# Mutating a nanobody against a Salinibacter ruber sorting domain

The target is a T9SS type A sorting domain-containing protein from Salinibacter ruber, or possibly one domain of it.

Target sequence: MGTYPNPVQSQATVRYTLTEQQEVTLRLCDMLGRQVRTVLNEEQAGRHERTLDAGSLPSGVYFLQLRSNGQTRTQKLTVVR

Starting nanobody: QVQLQESGGGLVQAGGSLRLSCAASGRTDSLNTFAWFRQTPGKEREFVAAIDLNKGRTLYADSVKGRLTISRGNAKNTVSLQMNVLKPDDTAVYYCAALSVTYNSPSVYWGQGTQVTVSS

Backbone model:
């Protein structure tokens, strides 16, 4: 999973690849553990790009979490305003 | 486990200054970011400032920029928050936070908090 730009001001691109058709959850959480953005659960395979809109988020440190097949990948995302 | 201890809180008149410190102990090797949050009764903790331990990059909430400065402390795994031109609205419990993102899920550690009271 790759995310850019980081730090981000308005929009970031999230790239990930899934080897099999599987349920995927992509979400953004703040440091308090609150989910502030949701990518809904979907069955997916292959390469994907998603746009993450950070334009309405306060400056801060966030966690982008990709969950699939019981595995979680986490990336720190820094939002600057 | 990581333990965080804040110090430096107290009572100060408006326009005054305080310097908060936070020291981390325990398994600190994977920590990569320190942050300060603050909380008033009845509200959720709000972000104040953060510093990246590797590159020293700092980040501030709009409400405090220009008045508060986060920096690395002199001791290992220590950060400071210099607070200048304090206003009554800055009255809160200030919490130090540290985080590690080297695992599959983030680990966020919190201190117990230190009270800052700014009188008119």
């Amino acid at each position: 999973m790759g995310t850019y730009p980081n730090p981000v001001q308005s929009q970031a691109t999230v790239r990930y690849t899934l080897t099999e058709q599987q349920e995927v959850t992509l979400r953004l959480c703040d440091m308090l553990g609150r989910q502030v953005r949701t990518v809904l659960n979907e069955e997916q395979a292959g390469r994907h790009e998603r746009t993450l809109d950070a334009g309405s988020l306060p400056s801060g440190v966030y966690f982008l979490q990709l969950r699939s097949n019981g595995q979680t990948r986490t990336q720190k995302l820094t939002v600057v305003r | 486990q990581v333990q965080l201890q804040e110090s430096g809180g107290g009572l100060v008149q408006a326009g005054g200054s305080l310097r908060l410190s936070c020291a981390a102990s325990g398994r600190t090797d994977s920590l990569n970011t320190f942050a300060w949050f603050r909380q008033t009764p009845g509200k959720e903790r709000e972000f104040v400032a953060a510093i990246d331990l590797n590159k020293g990059r700092t980040l501030y909430a709009d409400s405090v920029k220009g008045r508060l400065t986060i920096s690395r402390g002199n001791a290992k795994n220590t950060v400071s928050l210099q607070m200048n031109v304090l206003k009554p609205d800055d009255t809160a419990v200030y919490y130090c936070a540290a985080l590690s993102v080297t695992y599959n899920s983030p680990s966020v550690y919190w201190g117990q908090g230190t009270q800052v009271t700014v009188s008119s």

The nanobody's CDR3 lies across a strand surface bearing target F63 and T74, while binder T33 and D52 make polar contacts with target K76. The framework meets the target loop containing M31, L32 and R34, and binder L59 rests on target S59, G60 and V80. Numbering is sequential along each chain, with no antibody scheme.

Every structure and every effect on binding described here is computed, not measured. Each mutant is built on the best design so far, called the baseline, and compared with it. Only improvements are carried forward.

## Y103E

Once Y103E is introduced, the nanobody is predicted to bind more tightly. The CDR3 tyrosine only grazes target T74, whereas the glutamate forms a backbone-to-backbone hydrogen bond with it. Any side-chain role in that bond is indirect, perhaps letting the loop settle against the strand. Binder E44 stops packing on target R34. This mutant becomes the baseline.

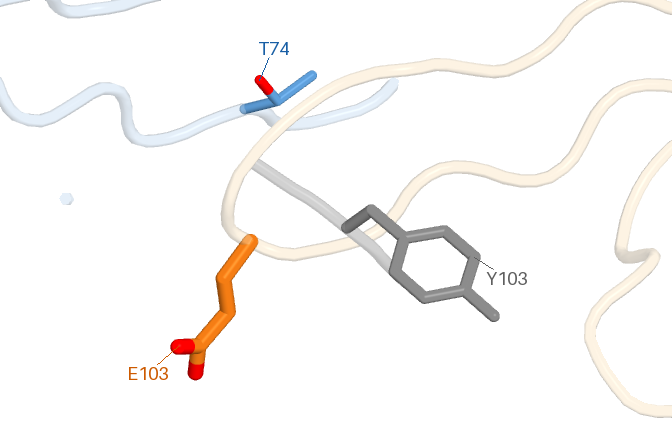
Y103E beside target T74, with the old binder laid onto the new pose, the old side chain gray, the new one orange and the target blue. Each close-up shows one of several predicted models, with close polar atoms joined by dashes; the text follows the consensus of the predictions, so the two can differ.

## L59W

Think of L59W as a large downgrade to predicted binding. The CDR2 leucine fits against target S59, G60 and V80, but with tryptophan no reliable complex emerges. The indole ring is probably too bulky for so close an approach.

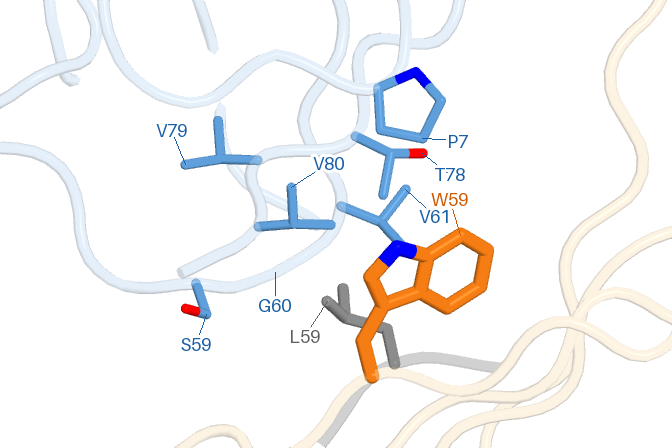
L59W with target S59, G60, T78 and V80.

## N104Y, S105G and P106Y

Together, these CDR3 substitutions enhance predicted affinity. The backbone hydrogen bond to target T74 passes from N104 to G105, leaving Y104 only brushing the target. P106 lies on target F63 and T74, while Y106 covers F63 and Q65. A flexible glycine may help seat this ring against the phenylalanine, although no single mutation can be credited. All three enter the baseline.

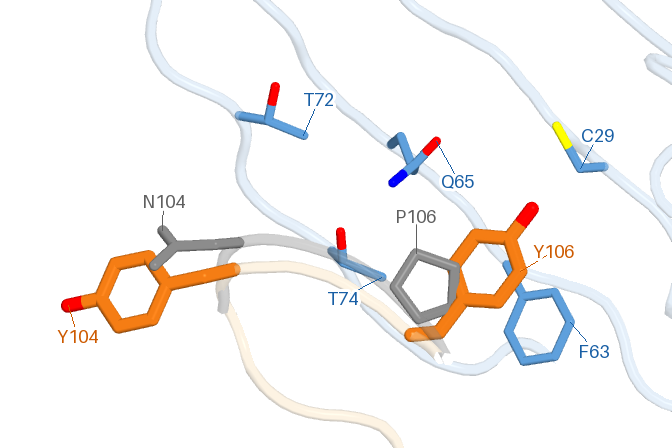
P106Y and N104Y with target F63, Q65, T72 and T74.

## E103V, G105R and Y106H

With these mutations, the nanobody becomes a weaker binder in the model. V103 keeps the backbone bond to target T74, and H106 still contacts target F63 while hydrogen-bonding to Q65. R105, however, loses the glycine's bond to T74, which may be the main cost.

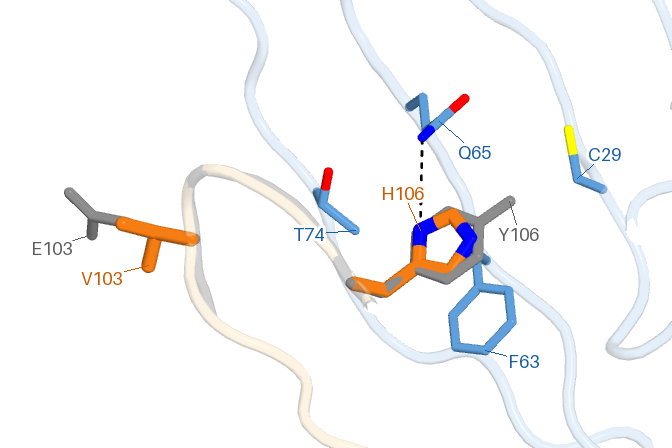
Y106H and E103V with target F63, Q65 and T74.

## L31I

Think of L31I as neutral for predicted binding. Neither isomer makes lasting contact with the target from this CDR1 position, and small packing gains elsewhere bring no clear benefit. The baseline keeps leucine.

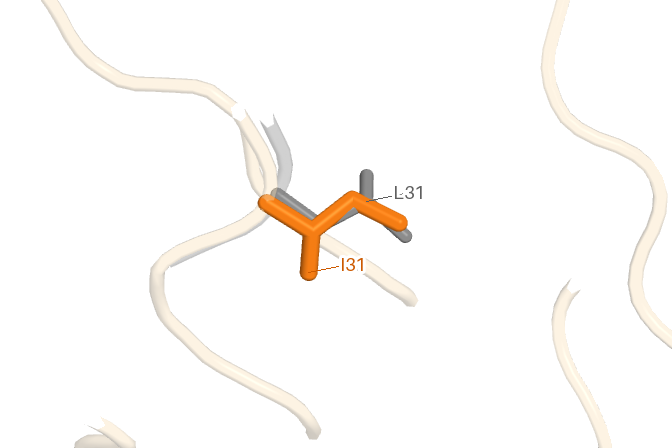
L31I, with no target residue near enough to draw.

## T33V

The T33V substitution reduces predicted affinity. Threonine's hydroxyl hydrogen-bonds to target K76, whereas the similarly shaped valine can only lean on it. Binder L99 also loses contact with target M31. In this setting, the new packing apparently fails to repay those losses.

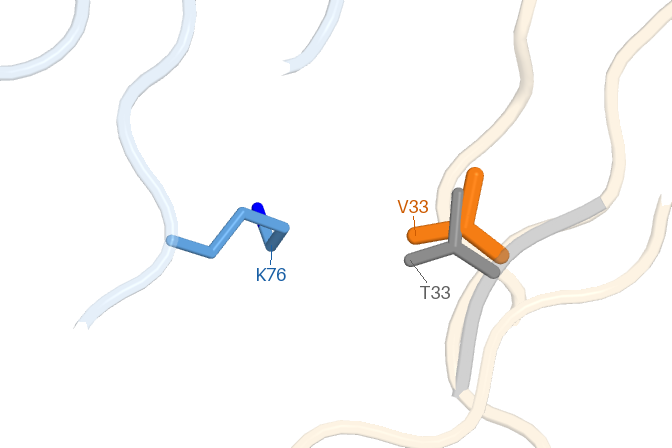
T33V with target K76.

## D52T, V101L and T102P

Once these three are introduced, predicted binding is far weaker. Neutral T52 in CDR2 cannot replace aspartate's salt bridge to target K76. L101 retains valine's contacts with target F63 and K76, but P102 gives up a faint touch on T74, and the backbone bonds from binder E103 and G105 to T74 vanish. Proline may distort the loop, compounding the lost charge.

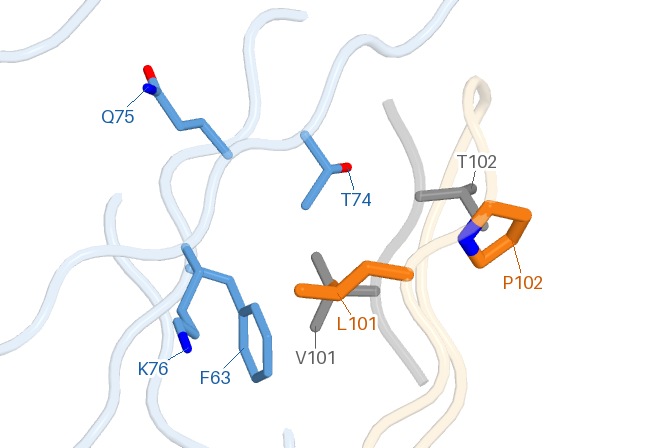
V101L and T102P with target F63, T74, Q75 and K76.

## D29S, E103G and Y106P

Think of this set as a large downgrade to computed binding. Binder position 29 has no stable contact either way. G103 merely skims the target strand, P106 trades target Q65 for T74, and neither position 103 nor G105 bonds to T74 any longer. The loop seems to lose its anchorage.

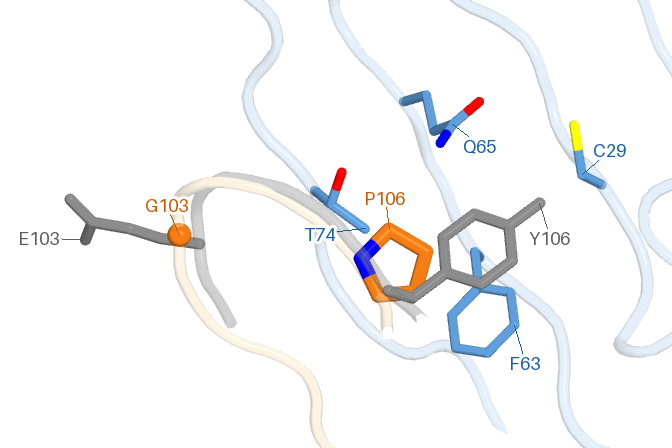
Y106P and E103G with target F63, Q65 and T74.

## L53V

The L53V substitution is neutral with respect to predicted affinity. This CDR2 position has no persistent target contact before or after, so a shorter side chain plausibly matters little. Leucine stays.

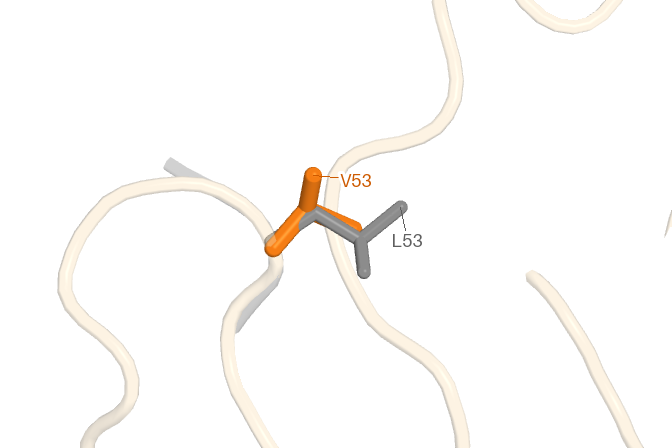
L53V, with no target residue within drawing range.

## L99G, Y104F and G105R

These CDR3 mutations make the nanobody a weaker binder in the prediction. Glycine removes L99's hydrophobic contact with target M31 and F63, and R105 again lacks the backbone bond to target T74. F104 gains packing on target R73, but that appears insufficient.

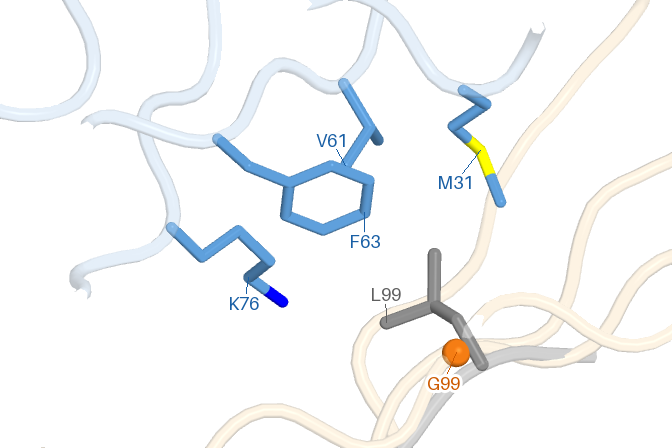
L99G with target M31, V61, F63 and K76.

## Y104I

Think of Y104I as making no real difference to predicted binding. Both side chains only brush target T72 and T74, suggesting that this baseline depends little on the ring. The mutation is not kept.

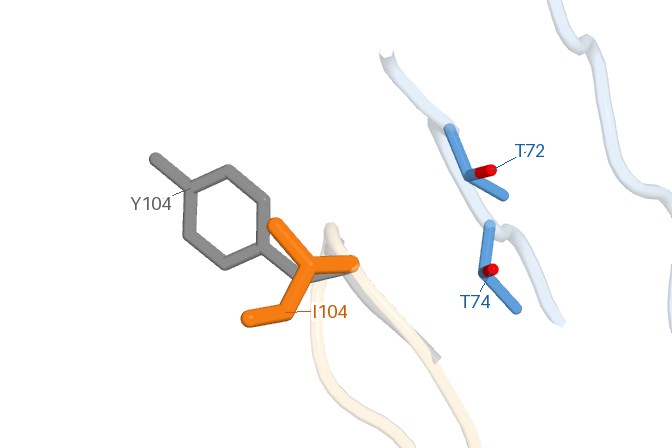
Y104I with target T72 and T74.

## A35L

The A35L substitution leaves predicted affinity about the same. In CDR1, leucine keeps alanine's contact with target M31 and also reaches V61, but binder D52 loses its salt bridge to target K76. Gain and loss may cancel, and alanine stays.

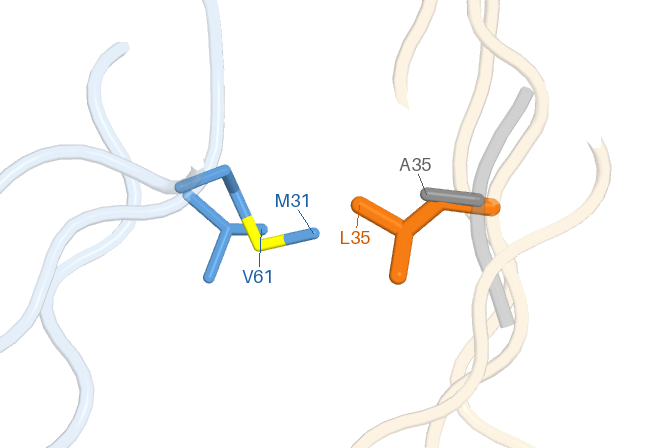
A35L with target M31 and V61.

## L59Y

Once L59Y is introduced, the nanobody is expected to bind more weakly. The baseline leucine sits on target G60, T78 and V80. Tyrosine keeps T78 and reaches P7 but leaves G60 and V80. As with tryptophan, a large ring seems a poor fit here.

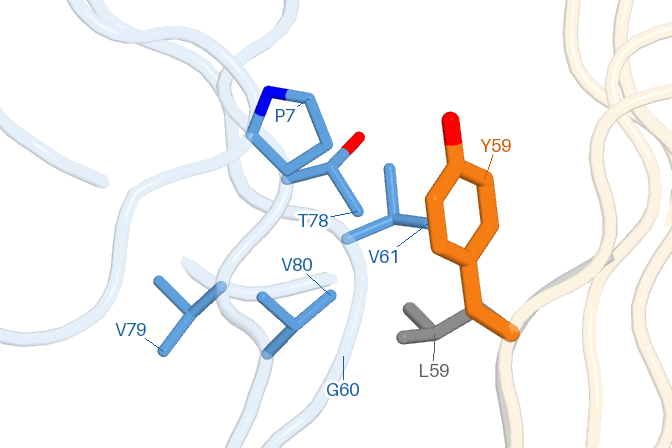
L59Y with target P7, G60, T78 and V80.

## T33S, Y106R and V108R

Think of this combination as a severe downgrade to predicted binding. No trustworthy pose is found, so the new contacts are unknown. Serine could in principle preserve threonine's bond to target K76. The likelier trouble is placing charged arginines where Y106 and V108 cover hydrophobic target F63.

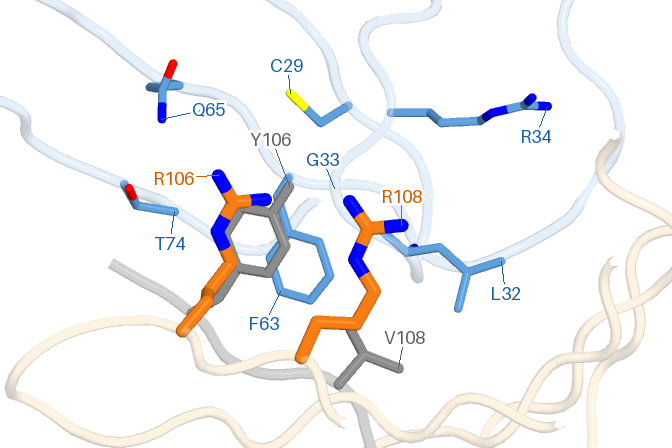
Y106R and V108R with target L32, R34, F63 and Q65.

## L99Q, V101F and Y106W

These substitutions sharply reduce predicted affinity. F101 and W106 spread over more of the target than their predecessors while staying on F63. Yet polar Q99 loses leucine's contact with target M31, and binder V108 comes off F63. Crowding around that ring is possible, though the contacts alone do not explain so large a drop.

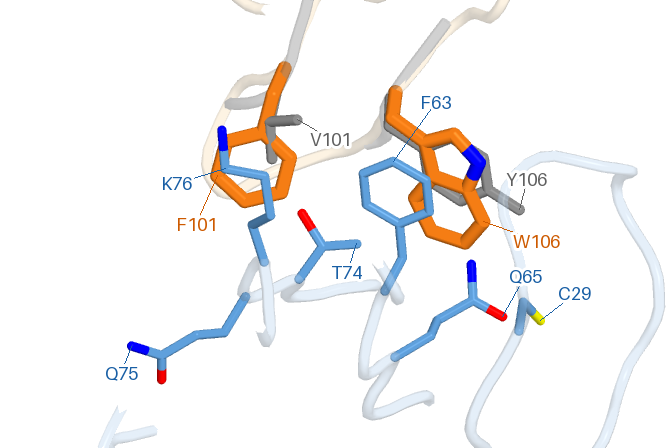
Y106W and V101F with target C29, F63, Q65, T74 and K76.

## N54V, Y106P and V108I

With these three in place, modelled binding is weaker. Binder position 54 makes no lasting contact either way, and I108 adds target M31 to valine's contact with F63. P106 loses target Q65, and binder G105 loses its bond to T74. That bond also fails in the earlier Y106P mutant, hinting that proline constrains the neighboring backbone.

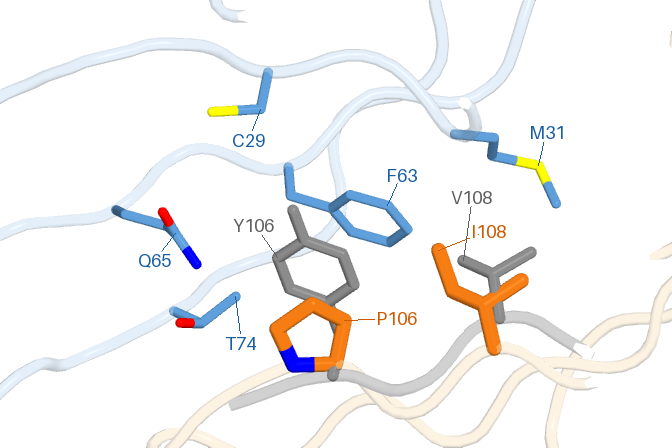
Y106P and V108I with target M31, F63, Q65 and T74.

## T33A, L59F and Y106D

Think of these mutations as a major downgrade to predicted binding, with no dependable pose to inspect. Alanine lacks the hydroxyl that bonds to target K76, phenylalanine puts another ring at binder position 59, and aspartate replaces the aromatic partner of target F63 with a charge. Any of them could contribute.

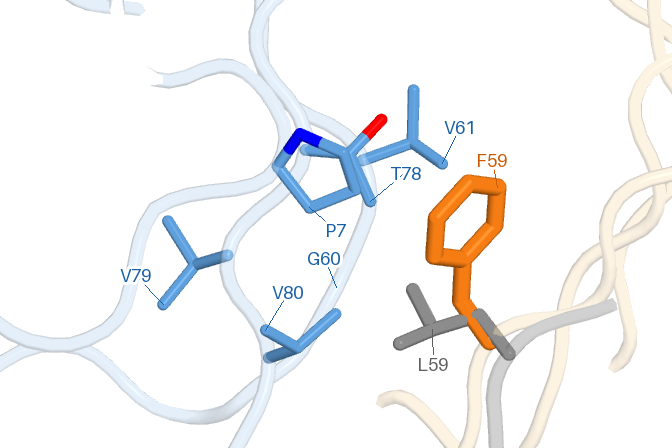
L59F with target P7, G60, T78 and V80.

## N32S, T33V and L99A

This set of substitutions enhances predicted affinity. S32 lightly touches target K76, where asparagine has no stable contact. V33 gives up the hydrogen bond to K76 but packs on both K76 and V61, while A99 releases target M31 and stays on F63. Since T33V alone is unfavorable, context matters: shrinking residue 99 may let valine reach V61, although N32S could also contribute. All three are kept.

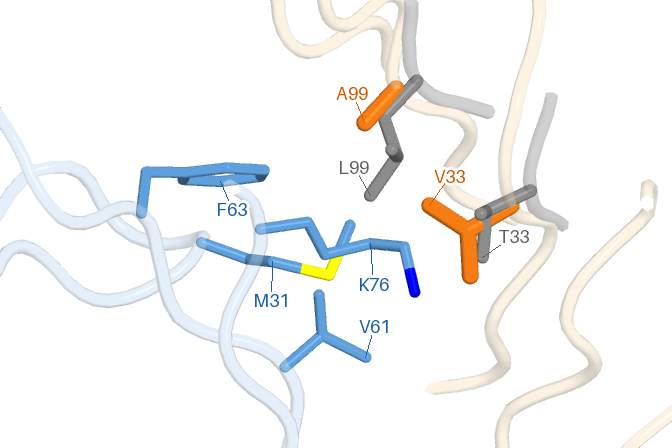
L99A and T33V with target M31, V61, F63 and K76.

## The final design

This last mutant is the best overall, with a confidently modelled interface and far better predicted binding than the start. It carries N32S, T33V, L99A, Y103E, N104Y, S105G and P106Y.

Final sequence: QVQLQESGGGLVQAGGSLRLSCAASGRTDSLSVFAWFRQTPGKEREFVAAIDLNKGRTLYADSVKGRLTISRGNAKNTVSLQMNVLKPDDTAVYYCAAASVTEYGYSVYWGQGTQVTVSS

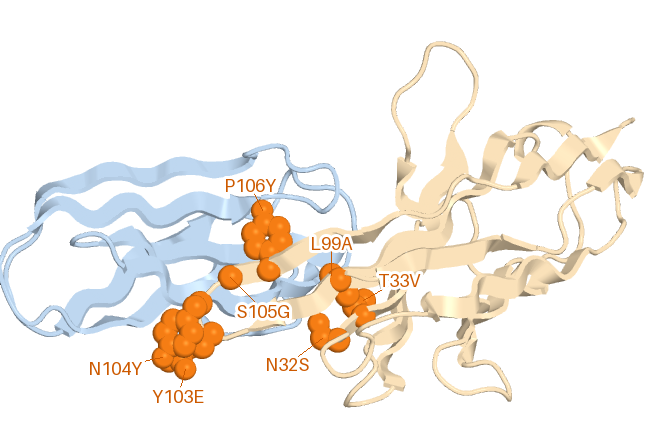
The final complex, with the target pale blue, the binder pale orange and side chains that differ from the start as orange spheres.

## What the target wants

The predictions favor a CDR3 that hydrogen-bonds to target T74 through the backbone at binder positions 103 and 105, with glycine at 105. In the final model, E103 also forms a salt bridge with target R73, and Y104 hydrogen-bonds to it. Target F63 appears to suit a snug cover of binder A99, V101, Y106 and V108.

Near target K76, the models favor acidic D52, and valine at binder position 33 only alongside S32 and A99. Leucine is the best residue tried at binder position 59. Framework F37, R45 and W110 hold the target's M31–L32 loop, F47 rests on target S59 and G60, and E44 pairs with target R34, though none of these is tested by mutation.

The predictions argue against aromatic rings at binder position 59. With less certainty, because the mutations come in groups, they also disfavor charges or extra bulk around target F63, arginine at binder position 105, and proline at 102 or 106.